# Side-chain swaps in a minibinder against a DUF192 protein

The target was a DUF192 domain-containing protein from a Deltaproteobacteria bacterium: MAACSNTGAKREDGDPMPPKPTTSGAKVYLSTPRGEVAVEVEIVDTWPKIEKGLMHREHLAPDAGMLFKMGFESDHAFYMRNTLIPLDMIFIRKDLTVAGVVENAEPKTEKLRRVNLPSYYVLEVNGGYTRSHGVNAGARVRFEGIQP

The starting binder had 93 residues: DNDIWRILMIIHPLSYAAKQLKEYLDEGDFEEAEEKIEELKSIEGIEEFIEDVDEILEEYEDEIEELSEEDEEFKELIENVKYLLEKLKEALQ

Modelled complex:
Amino acid sequence: MAACSNTGAKREDGDPMPPKPTTSGAKVYLSTPRGEVAVEVEIVDTWPKIEKGLMHREHLAPDAGMLFKMGFESDHAFYMRNTLIPLDMIFIRKDLTVAGVVENAEPKTEKLRRVNLPSYYVLEVNGGYTRSHGVNAGARVRFEGIQP
Amino acid sequence: DNDIWRILMIIHPLSYAAKQLKEYLDEGDFEEAEEKIEELKSIEGIEEFIEDVDEILEEYEDEIEELSEEDEEFKELIENVKYLLEKLKEALQ
Repeated sequence: MAACSNTGAKREDGDPMPPKPTTSGAKVYLSTPRGEVAVEVEIVDTWPKIEKGLMHREHLAPDAGMLFKMGFESDHAFYMRNTLIPLDMIFIRKDLTVAGVVENAEPKTEKLRRVNLPSYYVLEVNGGYTRSHGVNAGARVRFEGIQP
Repeated sequence: DNDIWRILMIIHPLSYAAKQLKEYLDEGDFEEAEEKIEELKSIEGIEEFIEDVDEILEEYEDEIEELSEEDEEFKELIENVKYLLEKLKEALQ
């Protein structure tokens, strides 16, 4: 049994489900016309974790996301390889404003998604999140529990 | 095409940063150039990241060479990435 397995339990079928999200208390707040919304985030900031991203996840809680700290400001681009759920990608400048949004990126597609503007962070949330909450380019961003 | 998007996901933002650095230096914006270099040096695990990019460039050398012969824009991306890696290695020694 995985919970009580000693040695070989984690090697079974490869990538069935990613580990449950770890709540770290980290939140990203986004301004909208109706006020501020909060996303509880897992933070990734190394290349292997950035490349993996939300691959193999079958679920993402409605107000959960993944914050990619890219470490430098550039024209970052992401694909949906091995990504099973649709995502919105929120590209955020170093000054904590939204540079742009890619809405509803289609699962399992490898074409690069980008907004053609420099960004320092990318926040991935469920597809449709930005439209339903009114998160747009120019929105202010605020971090809680996150080192810039 | 199966791994081309992975390579581009890695090399595209590096090439962009390289062009930015080149423009700063060409225009005499040396403070901005230094800030860009320090930003890149401050990436956690930057030395391992540089090694990983070098390994990717070597692993896909044949594919990269083939695409570079067919696509001048792709060739420029690769040259910019190599330029940036060399600058970072110099700055980290």

All structures were modeled, so every effect on binding described here is a prediction.

The site consisted mostly of target loops, spanning M70 to R81 and E110 to P118, beside a helix bearing W47 and E51. The binder laid its first helix across these loops, while its second helix and the following loop met target F72. Each design was built from the best so far, the incumbent, and compared with it.

## K36L

K36L was predicted to be deleterious. In the binder's second helix, lysine had hydrogen-bonded to the backbone of target E73, which leucine cannot do with its side chain. Binder E39 also lost its bond to that backbone, and new packing of binder E44 on target T46 apparently did not compensate.

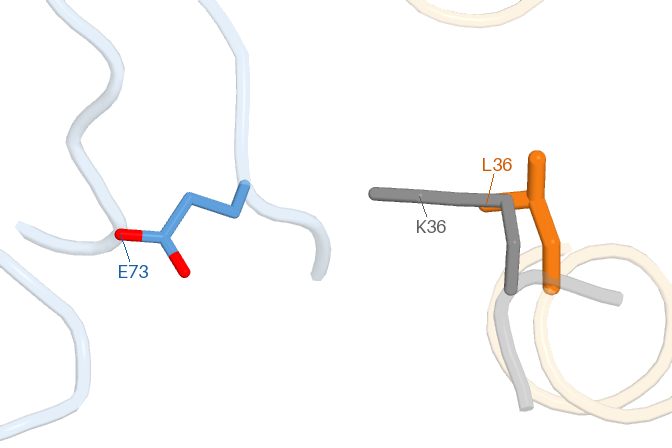
K36L beside target E73, with the old side chain gray, the new one orange and target residues blue. Dashes in these pictures mark polar contacts in a single prediction; the discussion ignores those that don't recur across predictions.

## H12K

The prediction for H12K was strongly deleterious. This first-helix histidine had packed on target R114 and hydrogen-bonded to both it and the backbone of target D75. The variant had no reliable placement, perhaps because lysine brought a positive charge close to the arginine.

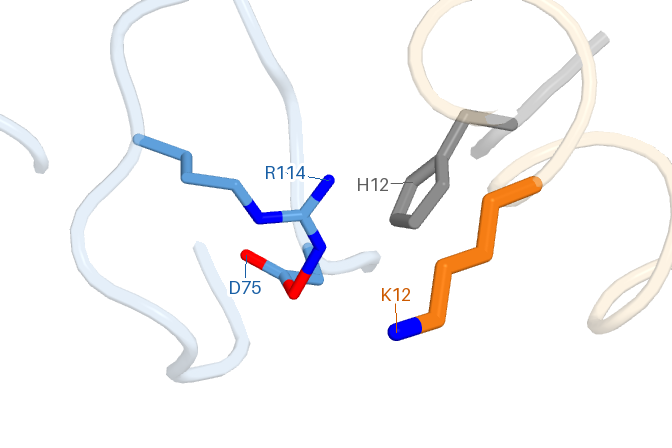
H12K with target D75 and R114.

## H12N/P13A/K36L/D52E

Together, H12N/P13A/K36L/D52E were predicted to be strongly deleterious, and the binding mode became uncertain. The swaps removed the histidine ring from target R114 and the proline ring from target F72 and H76, repeated K36L, and lengthened a third-helix aspartate that grazed target W47. Their separate effects could not be resolved.

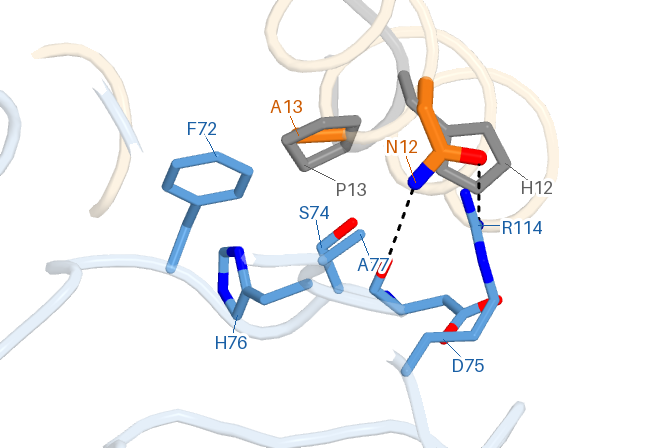
P13A and H12N near target F72, S74, H76 and R114.

## W5L/R6E/P13T/I43Y

W5L/R6E/P13T/I43Y also gave a strongly deleterious prediction, with no dependable model of the complex. Binder W5 had packed on target Y79 and E110, binder R6 had formed a salt bridge with target E51, and binder P13 and I43 had rested on target F72. Charge reversal or altered packing could each have contributed.

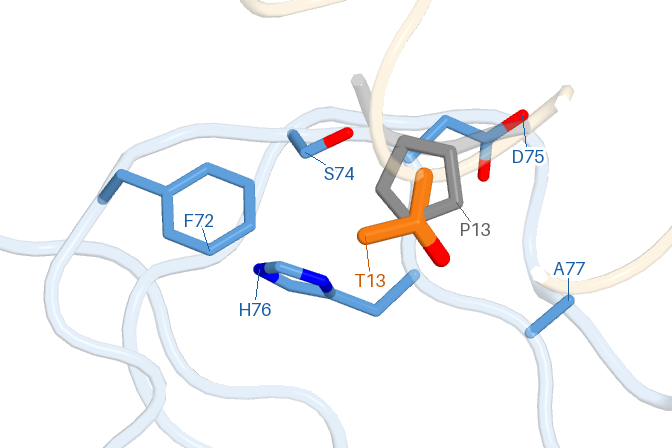
P13T beside target residues including F72, S74 and H76.

## E39M

The single swap E39M was predicted to be strongly deleterious. From the second helix, glutamate had packed on target F72, bonded to the backbone of target E73 and formed a salt bridge with target K94. Methionine offers similar length without the carboxylate, whose loss may explain why no convincing complex emerged.

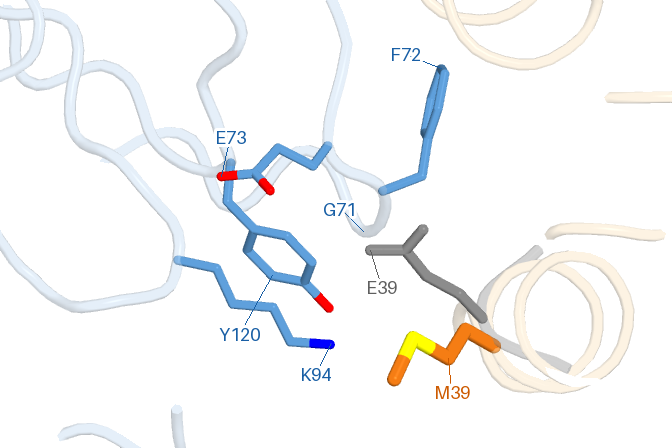
E39M laid onto the earlier design's pose, near target F72, E73 and K94.

## A17V

A17V was predicted to be neutral. Alanine in the first helix had only brushed target F72 and S74, whereas the larger valine packed on F72. Binder Y16 meanwhile lost contact with target P118, possibly offsetting the gain. The starting design remained the incumbent.

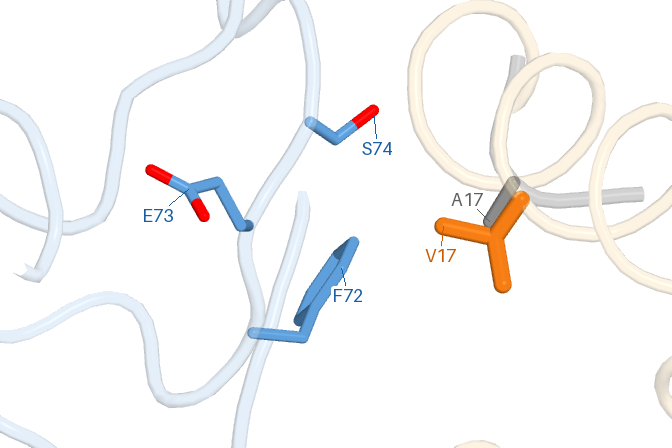
A17V with target F72, E73 and S74.

## W5L/I10L/A17G/F49H

For W5L/I10L/A17G/F49H, the predicted effect was strongly deleterious, and the binder could not be placed with confidence. The swaps shrank the side chain on target Y79, altered both binder residues packing on target W47, and put flexible glycine into the first helix. None could be blamed individually.

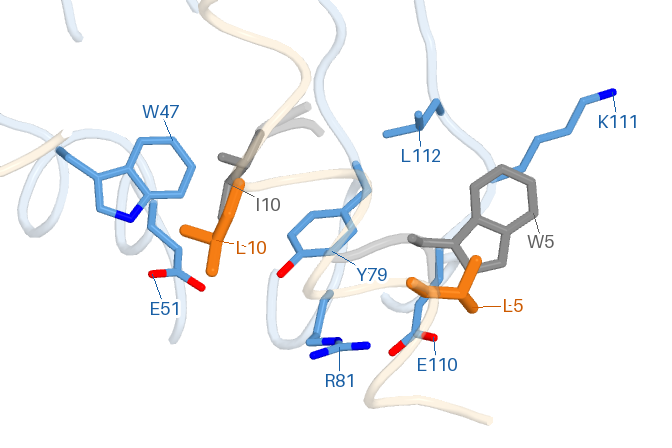
W5L and I10L laid onto the earlier design's pose, near target W47, Y79 and E110.

## H12F

H12F was predicted to be strongly beneficial and became the incumbent. Phenylalanine gave up histidine's hydrogen bonds but kept the packing on target R114 and added packing on target L112. A leucine and the aliphatic stem of an arginine can form a nonpolar patch, so hydrophobic contact probably mattered more here than the lost bonds.

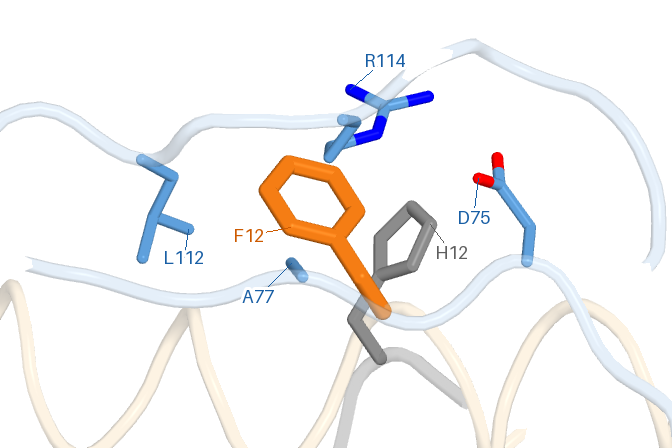
H12F with target D75, A77, L112 and R114.

## F12E/Y16F/E39F/N80Q

Against the new incumbent, F12E/Y16F/E39F/N80Q was predicted to be strongly deleterious, leaving the binding mode unresolved. It put a charge at the position facing target L112, removed a hydroxyl from the ring lying on target S74, D75 and P118, and replaced the glutamate bonded to target E73. Binder N80, in the fourth helix, had made no lasting target contact.

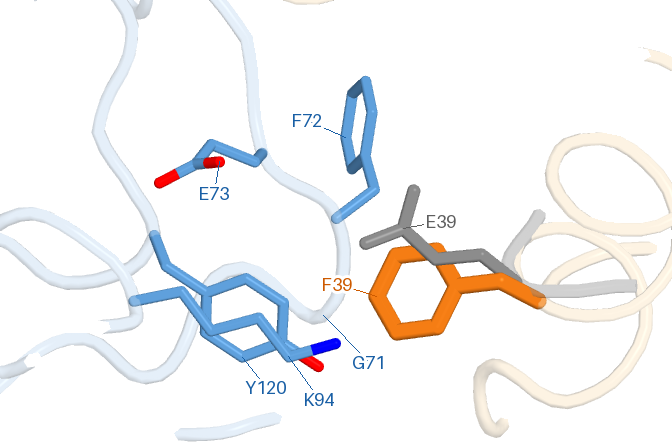
E39F laid onto the earlier design's pose, near target F72, E73 and K94.

## E44G

E44G carried a strongly deleterious prediction. This loop glutamate had packed on target T46, close to the like charge of target D45. Glycine instead made a backbone-to-backbone hydrogen bond with target W47, on which binder I43 now packed. However, binder I10 left that tryptophan, binder E39 lost its bond to target E73, and binder D52 approached target E51, another acid. This rearrangement may have cost more than it gained.

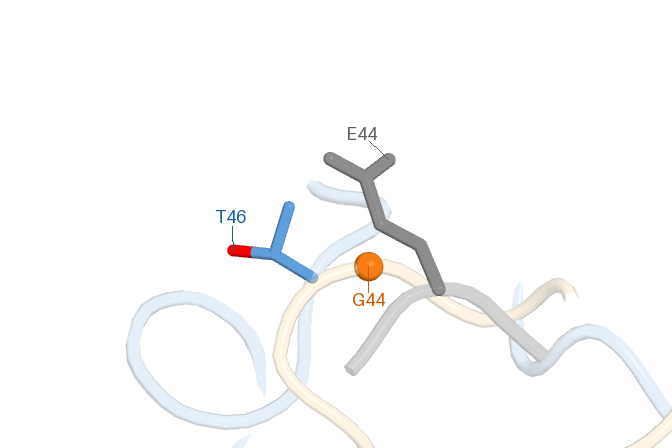
E44G beside target T46.

## L40M

L40M was predicted to be deleterious, although both second-helix side chains packed on target F72. Binder R6 also came close to the positive charge of target R81. The contacts offered no clear explanation, though flexible methionine may fit the ring less well than branched leucine.

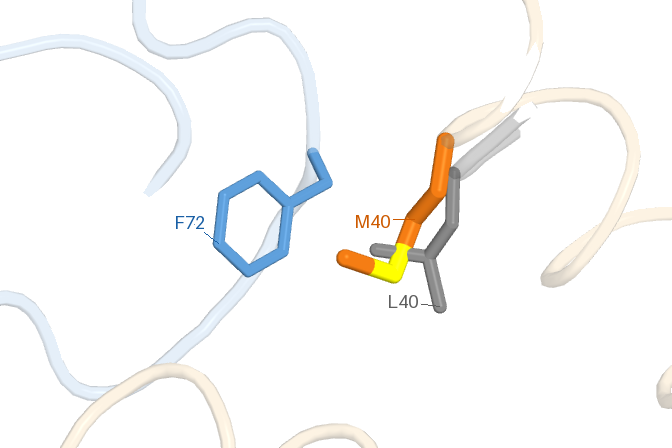
L40M against target F72.

## N2D

The predicted effect of N2D was deleterious. Near the binder's amino terminus, the backbone hydrogen bond to target R81 survived, but packing on target E110 gave way to a close approach of negative charges. That likely repulsion, with the loss of the salt bridge from binder D3 to target R81, could account for the result.

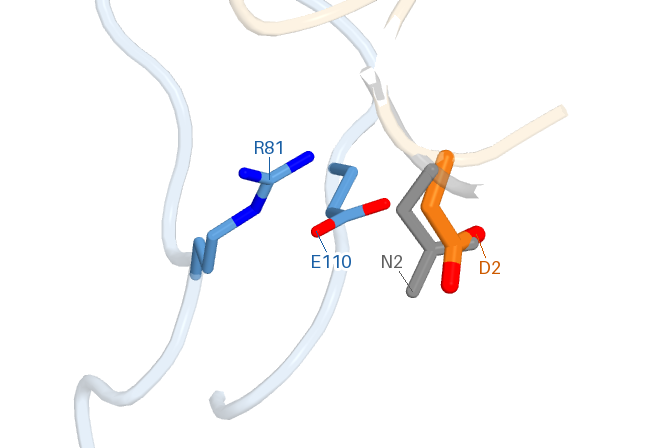
N2D with target R81 and E110.

## R6E

On its own, R6E was predicted to be strongly deleterious and yielded no trustworthy complex. This first-helix arginine had packed on target Y79 and E51 and formed a salt bridge with the latter. Glutamate presumably turned the attraction into repulsion.

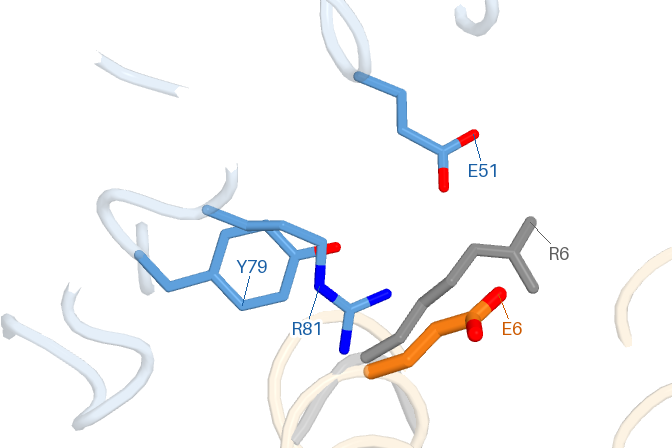
R6E laid onto the earlier design's pose, with target E51, Y79 and R81.

## M9K

M9K was predicted to be beneficial and joined H12F in the incumbent. Lysine's long aliphatic stem preserved methionine's packing from the first helix onto target F78, Y79 and L112. The unchanged contacts did not explain the gain, but a positive charge near target E51 may have helped.

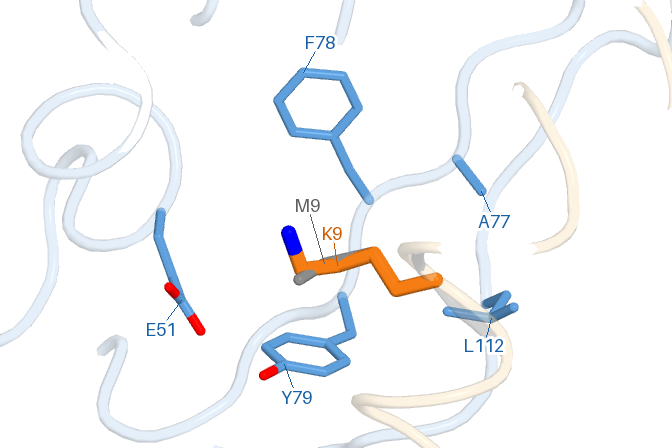
M9K with target E51, A77, F78, Y79 and L112.

## I7L/P13S/K36L/E44G

The combination I7L/P13S/K36L/E44G was predicted to be beneficial, and all four swaps were carried forward. Serine gave up proline's packing on target F72 and H76, kept the backbone bond to target S74, and added a hydrogen bond to the backbone of target A77. Binder G44 bonded to the backbone of target W47. Binder L7, like the isoleucine before it, had no stable target contact, and L36 lost lysine's bond to target E73.

Nearby, binder L14 packed on target F72 and binder A17 bonded to target S74, while binder E39 lost contact with target F72 and E73, and binder D52 neared target E51. K36L and E44G had each been predicted to be deleterious alone in earlier incumbents, so their effects may depend on context. No single swap could be credited.

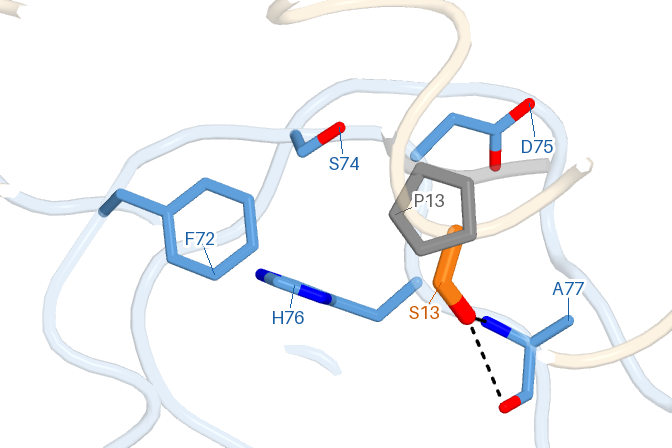
P13S with target F72, S74, D75, H76 and A77.

## F12L

F12L came out as neutral in the prediction, and phenylalanine was retained. Leucine still packed on target R114 but no longer on target L112, and binder R6 lost its packing on target Y79. This suggested that position 12 needed nonpolar bulk more than an aromatic ring or the L112 contact itself.

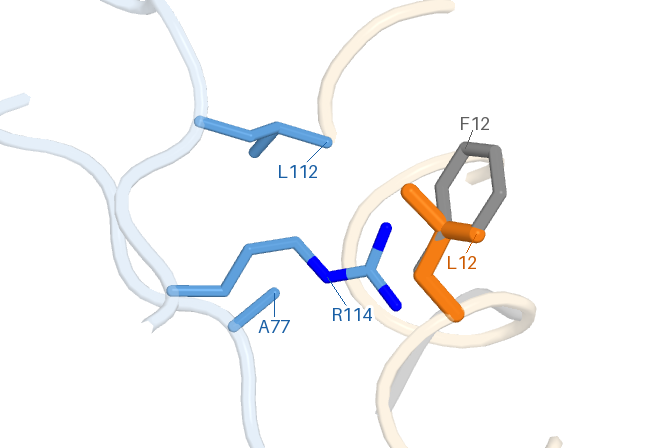
F12L with target A77, L112 and R114.

## S13N/A17H/G44H/D52F

S13N/A17H/G44H/D52F was predicted to be strongly deleterious, with no well-defined placement. Every swap enlarged a residue that had hydrogen-bonded to the target: binder S13 and A17 to the loop around target S74, and binder G44 and D52 to target W47. Crowding was plausible, but its source could not be isolated.

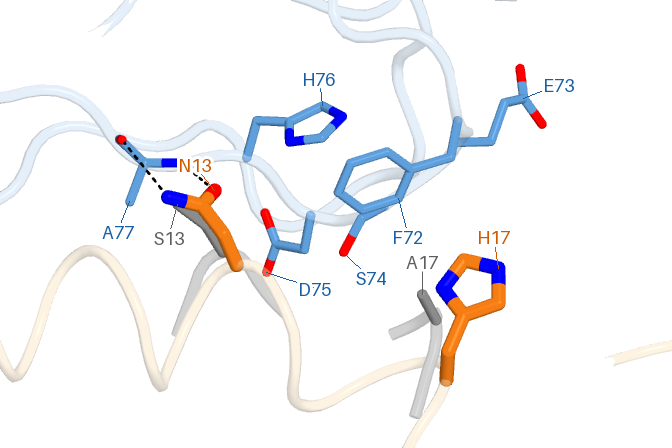
S13N and A17H along the target loop from F72 to A77.

## E39F

Alone, E39F was predicted to be strongly deleterious. Phenylalanine packed on target G71 and F72 but forfeited the salt bridge with target K94, and the backbone bond to target S74 shifted from binder A17 to Y16. Together with E39M, this suggested that nonpolar packing could not replace the carboxylate.

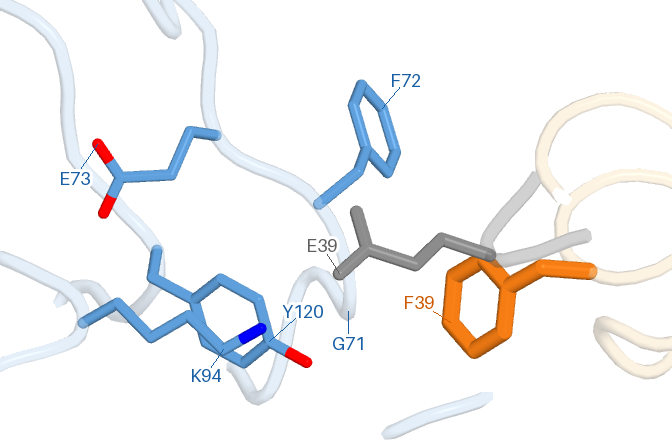
E39F near target G71, F72, E73 and K94.

## The final design

The best design carried I7L/M9K/H12F/P13S/K36L/E44G: DNDIWRLLKIIFSLSYAAKQLKEYLDEGDFEEAEELIEELKSIGGIEEFIEDVDEILEEYEDEIEELSEEDEEFKELIENVKYLLEKLKEALQ

It was predicted to be far better than the start, and its interface was modeled with confidence.

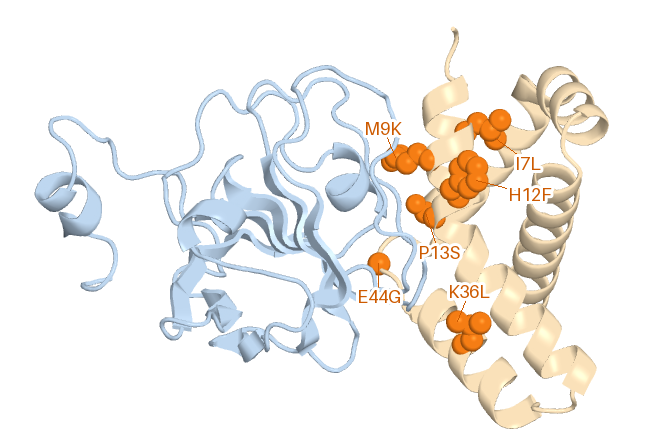
The final complex, with the target pale blue, the binder pale orange and the changed side chains as orange spheres.

## What the target favors

The predictions favored a first helix combining nonpolar packing with matched charges. Binder position 12 suited phenylalanine or leucine against target R114. Binder R6 and K9 both formed salt bridges with target E51 in the final model and, with binder W5, packed on target Y79. On the flanks, binder E39 paired with target K94 and binder D3 with target R81.

Hydrophobic side chains covered the target's other aromatic residues, with binder L14, A17, L40 and I43 on target F72, and binder I10 and F49 on target W47. Small residues at binder positions 13 and 44 hydrogen-bonded to the target backbone, although they were favored only within a combination.

The predictions argued against acids at binder positions 2 and 6, lysine at 12, methionine at 40, and trading the glutamate at 39 for a nonpolar side chain.